The target is the anaerobic ribonucleoside-triphosphate reductase-activating protein from Clostridiaceae.

Target sequence: MIRIAGIIKESITDGEGLRLVVFAQGCKHQCPGCHNPDTHPFEGGSTIQKEEIIEMILENPLLDGITFSGGDPFFQVEAFLQLSLLIREKVTPHFPHFTIMAYTGFTYEKLMESSPIYSPLLNEIDVLIDGPYIQSQRTMDLNFIGSVNQRILNMKETLIQQKPVLYSM

Starting minibinder: NIEKDAEEQADLFEARLSDSQKKEMIKKVERMLKEFEAMKIGKGQNKGKYSPKVTIEALRILKRKLSQ

Co-folded model of the target and the binder:
């Protein structure tokens, strides 16, 4: 069960390519000017089973991937890990280029420093957009970040090199 | 630089999609345009990071490029 604020089945503005977007419910970052303040309460939203999300993915062979957004998926790390593992089991064999992207208000460094519970999910994420939204650094470019302090990380290379490696589109 | 970024997205679709898949993608883009146009007049809820105006601009560029 995953607590969500909503799902957009097809988006071209929430990552590279055509993506299914899962908006996680719950966030403690309290960024001023946040685009999704309704996603902050942990008791809000609704629940969905990971199998329902898999069905939505398989119904649309044009999808390039899935994006975890909304509040912050790292406040539901086990639920998003189990979804990611199910995607690798049920989707990736049929769509080997299918990518997992995630937004987080944490940084890669803070996730790695704070607890080993985040590493399994980080290992499943292809592209991480990390960093808090900072309103004074807002950008209107269609480059999938909300403020210029945020980074787009190639997670496979980041984990191999043990330092942030920027993703190039 | 919305036009450049949207053209980069369109290039990804051109590289991946067959001719029949491009036709299907164009239909999806047309549906998305209708949804975002309705959001501009208060119909529907925008959950995305970008305003409906920005999203509509990107979708129009994508449709134009895929229709060539």
């Amino acid at each position: 069960m995953i607590r969500i604020a909503g799902i957009i089945k097809e988006s071209i503005t929430d990552g590279e390519g055509l993506r299914l977007v899962v908006f996680a419910q719950g966030c403690k970052h309290q960024c001023p000017g946040c685009h999704n303040p309704d996603t902050h309460p942990f008791e809000g939203g609704s629940t969905i089973q990971k199998e329902e999300i898999i069905e939505m993915i398989l119904e649309n062979p044009l999808l390039d991937g899935i994006t975890f957004s909304g509040g912050d998926p790292f406040f539901q790390v086990e639920a998003f890990l189990q979804l990611s593992l199910l995607i690798r089991e049920k989707v990736t064999p049929h769509f080997p280029h299918f990518t997992i992207m995630a937004y987080t208000g944490f940084t890669y460094e803070k996730l790695m420093e704070s607890s080993p519970i985040y590493s399994p999910l980080l290992n499943e994420i292809d592209v991480l957009i990390d960093g808090p939204y900072i309103q004074s650094q807002r950008t209107m470019d269609l480059n999938f970040i909300g403020s210029v302090n945020q980074r787009i990380l190639n997670m496979k290379e980041t984990l191999i090199q043990q330092k942030p490696v920027l993703y190039s589109m | 630089n919305i036009e450049k970024d949207a053209e980069e997205q369109a290039d990804l679709f051109e590289a991946r999609l067959s001719d029949s898949q491009k036709k299907e993608m164009i239909k999806k883009v047309e549906r998305m345009l209708k949804e975002f146009e309705a959001m501009k007049i208060g119909k529907g809820q925008n959950k995305g990071k970008y305003s409906p105006k920005v999203t509509i601009e990107a979708l129009r560029i994508l449709k134009r490029k895929l229709s060539q």

Every structure and outcome here is a computational prediction, unconfirmed by experiment.

## Mutant 1

Q: Say whether the binder substitutions I2→W and Q9→H raise predicted binding.

A: They don't; they lower it sharply, and the starting design remains the current lead. In binder helix 1, I2 only grazes target M140, while Q9 hydrogen-bonds to the backbone of target I12, G15 and G17. Histidine may fail to reproduce those bonds, but the mutant cannot be placed reliably, and either substitution could be responsible.

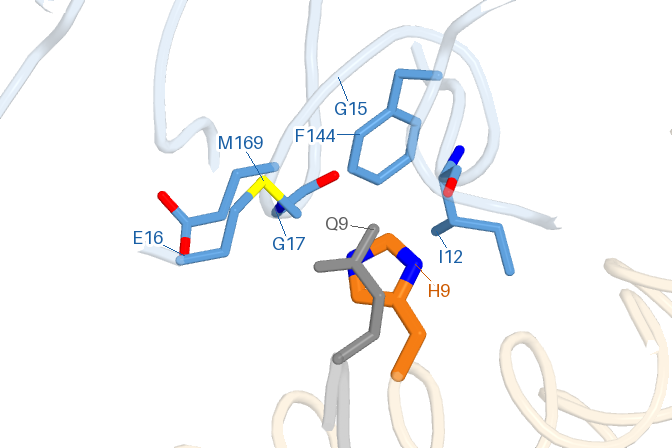
Q9→H near target I12, G15 and G17, with the old side chain gray, the new one orange and target residues blue. Throughout, dashed lines are the polar contacts of just the one model drawn; the description keeps to bonds found in a majority of the models.

## Mutant 2

Q: Do L17→W and K49→L leave the binder's predicted affinity intact?

A: No, it drops steeply. Both sit in binder loops, where L17 brushes target L62 and K49 rests against target Y103. With no dependable model of the new complex, the contacts cannot explain the loss or assign it to either substitution.

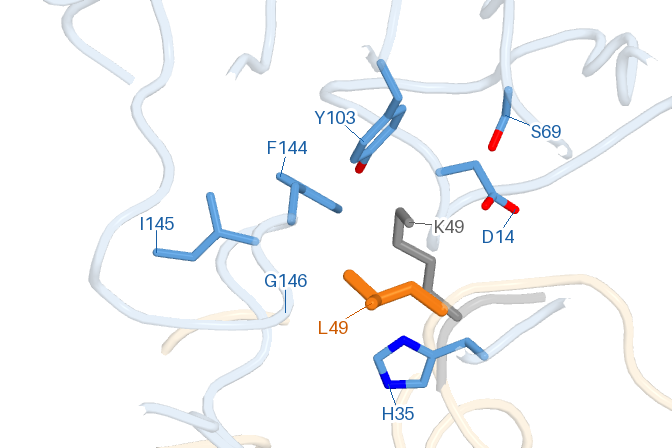
K49→L near target H35, Y103, F144 and I145.

## Mutant 3

Q: Is R16→L with Y50→I something I'd regret ordering?

A: Probably; predicted binding gets much worse. Binder R16, in helix 1, forms a salt bridge with target D64. The binder's loop residue Y50 lies against target T13 and L142 and hydrogen-bonds to the nearby backbone. The mutant's placement is uncertain, but neither new side chain can make such polar contacts, which may explain the loss.

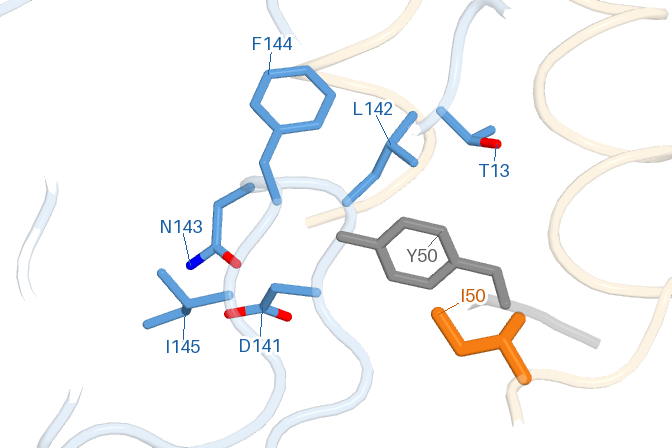
Y50→I, overlaid on the earlier design's pose, near target T13, L142 and F144.

## Mutant 4

Q: Say whether K47→Q with A58→P raises modelled binding.

A: It doesn't; it lowers it greatly. Binder loop residue K47 lies against target G6 and F23, whereas glutamine finds no lasting partner. A58, which skims target I12 and L142, becomes a proline touching target T13. The binder shifts, and its D5 loses hold of target L142. Proline may distort helix 3, though its effect is not isolated.

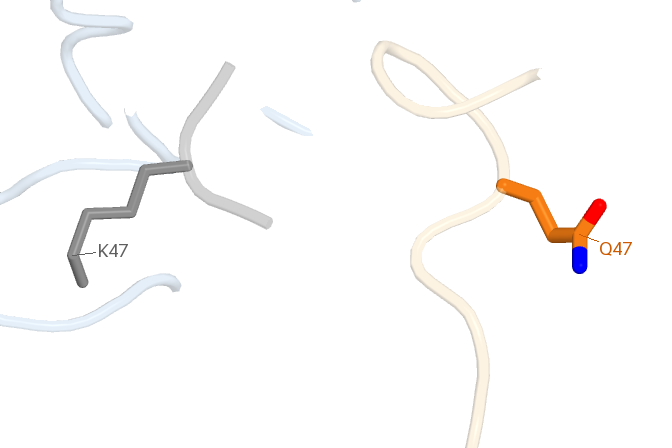
K47→Q, with the old binder overlaid on the new pose and no target residue close enough to draw.

## Mutant 5

Q: Do D5→F, L12→N, R16→N and K47→Y leave computed affinity intact?

A: No, it drops. In helix 1, binder position 5 trades a hydrogen bond to the backbone of target L142 for packing against target T13, N143 and F144. Meanwhile, position 12 loosens from target E16, position 16 loses its salt bridge, and position 47 leaves target G6 and F23. These losses plausibly outweigh anything the phenylalanine adds.

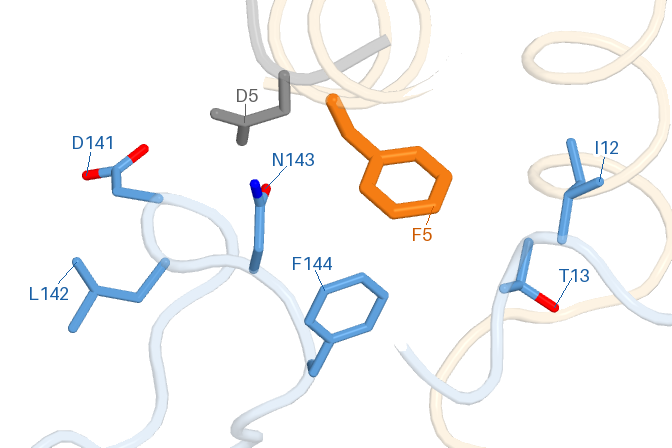
D5→F near target T13, L142, N143 and F144.

## Mutant 6

Q: Would I regret ordering R16→L with K28→I?

A: Probably; binding is predicted to get worse. Binder L16 no longer holds target D64. In helix 2, I28 still touches target E10 and reaches L18, but lacks the lysine's salt bridge to E10. The likely cost is that these acidic target residues each lose a positive partner.

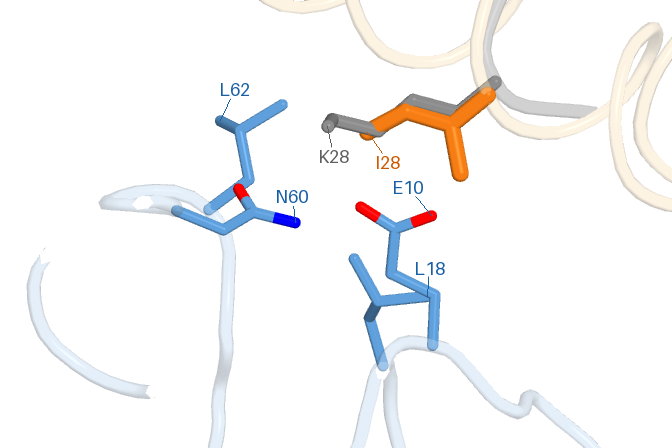
K28→I near target E10, L18 and L62.

## Mutant 7

Q: Say whether D5→F with T55→I raises predicted binding.

A: It does, and both substitutions enter the current lead. Binder F5 gives up the aspartate's hydrogen bond and settles against target I12, T13, N143 and F144. In helix 3, I55 touches target T13 as threonine did. More nonpolar cover around T13 may be the benefit, although neither substitution can be credited alone.

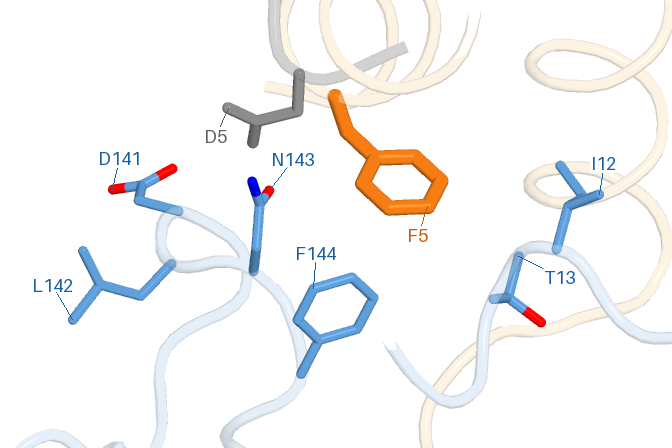
D5→F near target I12, T13, N143 and F144.

## Mutant 8

Q: Does L12→F leave expected affinity intact?

A: Yes, it is about the same, and the current lead keeps its leucine. Binder L12 touches target E16, and the larger ring also reaches G17 and D64. An aromatic group may gain little from covering such a polar, acidic patch.

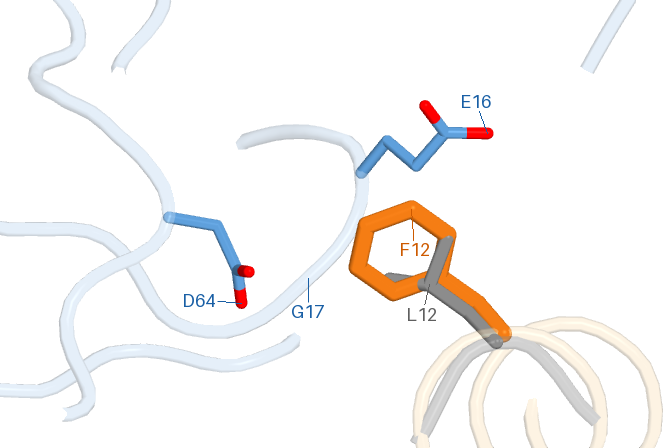
L12→F beside target E16, G17 and D64.

## Mutant 9

Q: Is K49→L on its own something I'd regret ordering?

A: No, it improves predicted binding and is carried forward. By this stage, binder K49 lies against target H35, M140, I145 and G146 and hydrogen-bonds to the target backbone. Leucine gives up those bonds and nestles against target H35, F144, I145 and G146, perhaps sparing the cost of burying a charge. This casts suspicion on L17→W in mutant 2, though the background there differs.

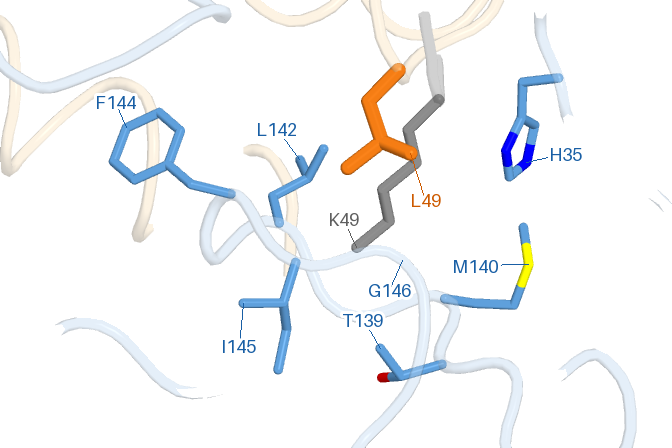
K49→L near target H35, F144, I145 and G146.

## Mutant 10

Q: Say whether F13→D with M25→F raises computed binding.

A: It doesn't; it lowers it severely. Binder F13, in helix 1, covers target I12, G17 and L18, while M25, in helix 2, meets target L18 and L62. No trustworthy arrangement emerges for the mutant. Aspartate probably suits this greasy patch poorly, and a rigid ring at position 25 might also crowd it.

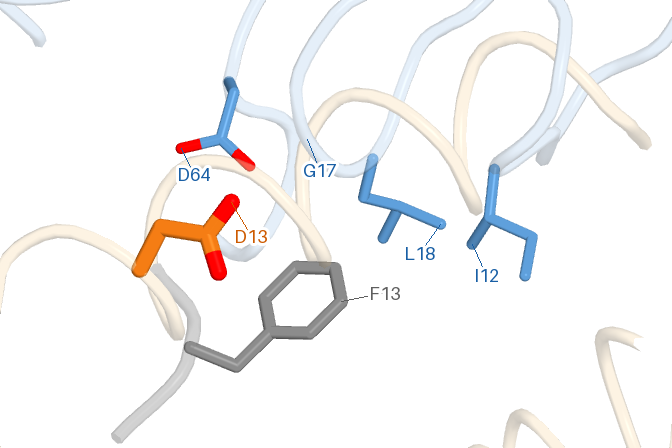
F13→D, overlaid on the earlier design's pose, near target I12, G17 and L18.

## Mutant 11

Q: Do L12→Y and M32→R leave modelled affinity intact?

A: No, it falls a long way. Binder Y12 reaches the same residues as phenylalanine does in mutant 8. In helix 2, M32 presses against target E10 and I12, whereas arginine only skims I8 and E10. That lost packing is the likelier cause, although the tyrosine hydroxyl could contribute.

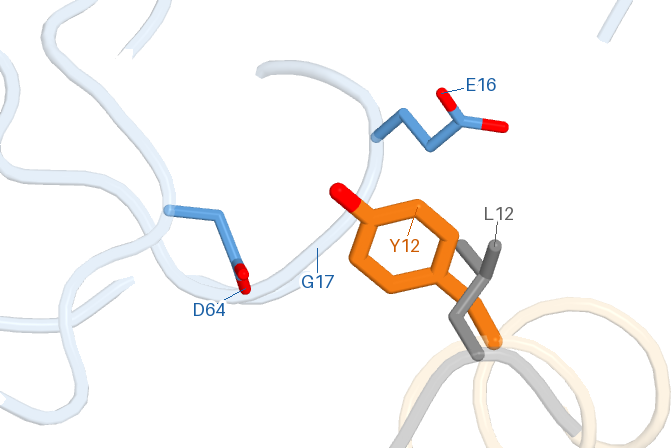
L12→Y beside target E16, G17 and D64.

## Mutant 12

Q: Would I regret ordering Q9→Y?

A: Probably; predicted binding gets far worse. This substitution isolates binder Q9, whose amide bonds to the backbone of target I12, G15 and G17. The mutant has no reliable placement, but the result suggests that a slim side chain able to donate and accept hydrogen bonds suits this target loop better than a bulky ring.

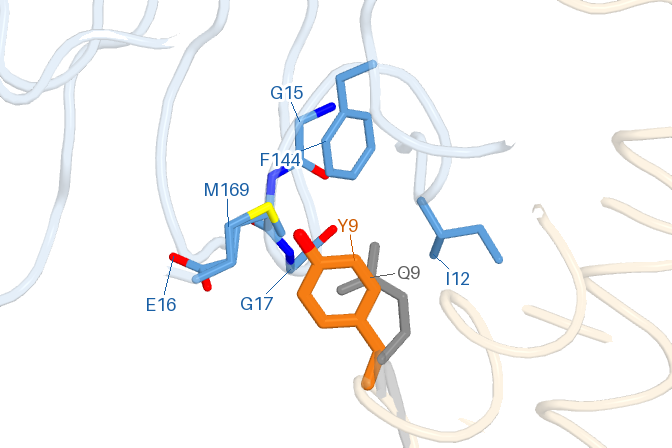
Q9→Y, overlaid on the earlier design's pose, near target I12, G15 and G17.

## Mutant 13

Q: Say whether L12→F, F36→Y, Q45→R and K47→L together raise predicted binding.

A: They do, and all four join the current lead. In the binder's loop, Q45 has no steady partner, but R45 hydrogen-bonds to target N36 and forms a salt bridge with D38. Binder L47 keeps the lysine's contacts with target F23 and N36 and touches G6 instead of A5. Binder Y36, in helix 2, just reaches target I8, and F12 repeats its contacts from mutant 8. The new charge pair is an appealing explanation, but it is not tested alone.

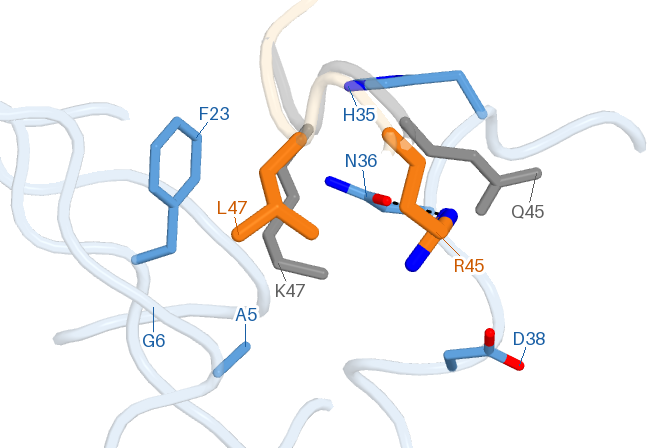
K47→L and Q45→R near target G6, F23, N36 and D38.

## Mutant 14

Q: Do F13→M, Y36→F, N46→P and L49→K leave computed affinity intact?

A: No, it drops. Binder M13 loses target I12, F36 loses its faint touch on target I8, and P46 grazes target N36 instead of I8. Binder K49 adds hydrogen bonds to target Y103 and F144, yet the same loop loses its bonds to target N36 and D38. Proline or lysine may rearrange that loop, and thinner packing at position 13 could add to the cost.

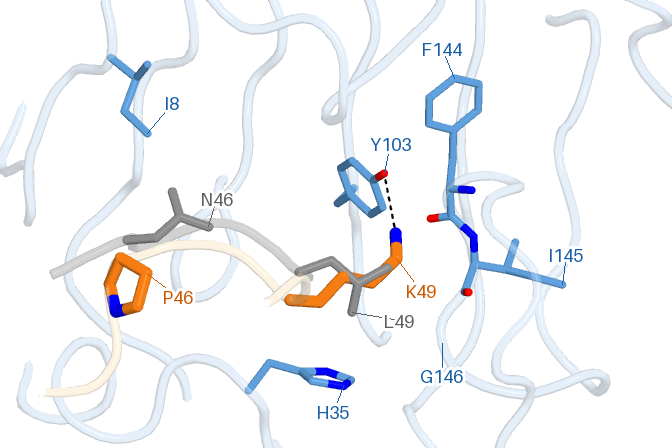
L49→K and N46→P near target I8, H35, Y103 and F144.

## Mutant 15

Q: Is the combination of R16→K, K28→R, M32→Y and L47→W something I'd regret ordering?

A: Probably; binding is expected to weaken. Binder K16 and R28 preserve their salt bridges, Y32 hydrogen-bonds to target E10 but leaves I12, and W47 keeps target F23 while reaching T39. Elsewhere, binder E24 and M25 lose target L62, and binder R45 loses its bond to target N36. The bulkier residues may nudge their neighbours away, but no single cause stands out.

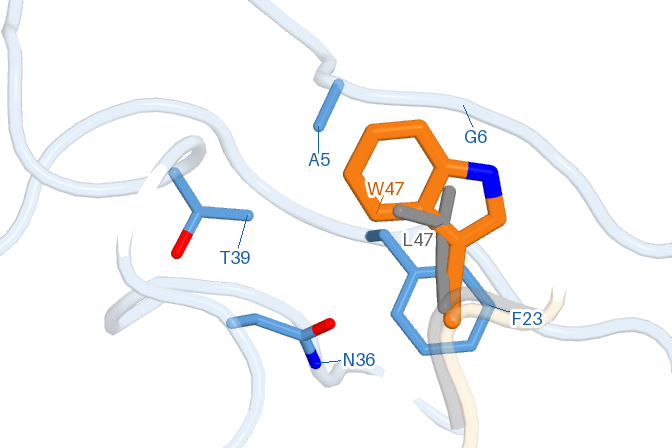
L47→W near target A5, F23, N36 and T39.

## Mutant 16

Q: Say whether Q9→Y with F12→R raises modelled binding.

A: It doesn't; it lowers it. Here binder Y9 is accommodated, bonding to the backbone of target I12 and G17 and adding packing against L142 and F144, but it misses glutamine's bond to target G15. Binder position 12 leaves target E16, G17 and D64 for M169. Together with mutant 12, this suggests that tyrosine replaces glutamine imperfectly, though arginine may share the blame.

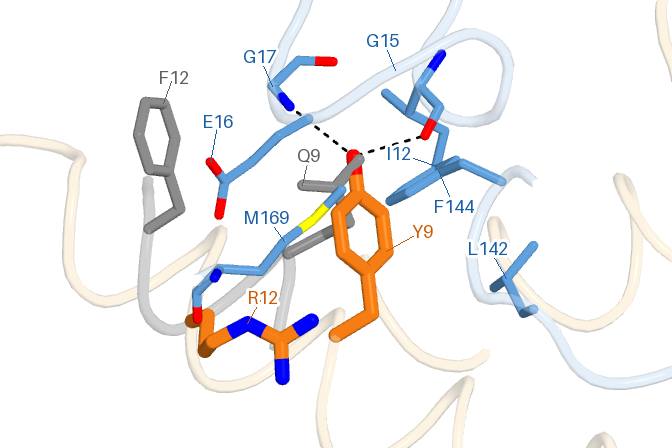
Q9→Y and F12→R near target I12, G15, G17 and M169.

## What the predictions favor

The best design overall is mutant 13, which carries D5→F, L12→F, F36→Y, Q45→R, K47→L, K49→L and T55→I. It is predicted to bind far better than the starting design, and its interface is modelled with confidence.

Final sequence: NIEKFAEEQADFFEARLSDSQKKEMIKKVERMLKEYEAMKIGKGRNLGLYSPKVIIEALRILKRKLSQ

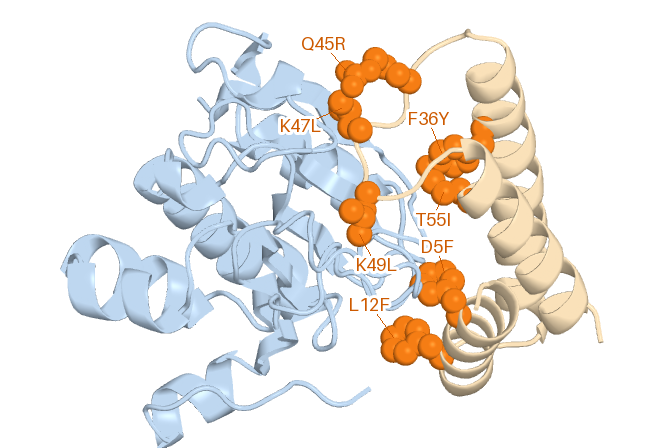
The final complex, with the target pale blue, the binder pale orange and side chains that differ from the start as orange spheres.

The predictions favor nonpolar cover over the target's loops. Binder F13, M25, M32, L59 and L62 gather around target I12 and L18, while binder F5, Y50 and I55 surround target T13. In the binder's loop, leucine is preferred to lysine at position 49, beside target I145 and G146, and L47 meets target F23.

They also favor well-placed polar groups. Glutamine at binder position 9 and tyrosine at 50 bond to the target backbone, and positive side chains at 16, 28 and 45 pair with target D64, E10 and D38, respectively. Binder position 12 accepts leucine or phenylalanine about equally. Only positions 9, 12 and 49 are tested singly, so the other preferences are more tentative.

The modelled outcomes argue against rings at binder position 9, charges at 13 or 32, removal of the salt bridges, and proline at 46 or 58. Extra bulk appears to help little when it only covers polar surface or comes at the expense of existing contacts.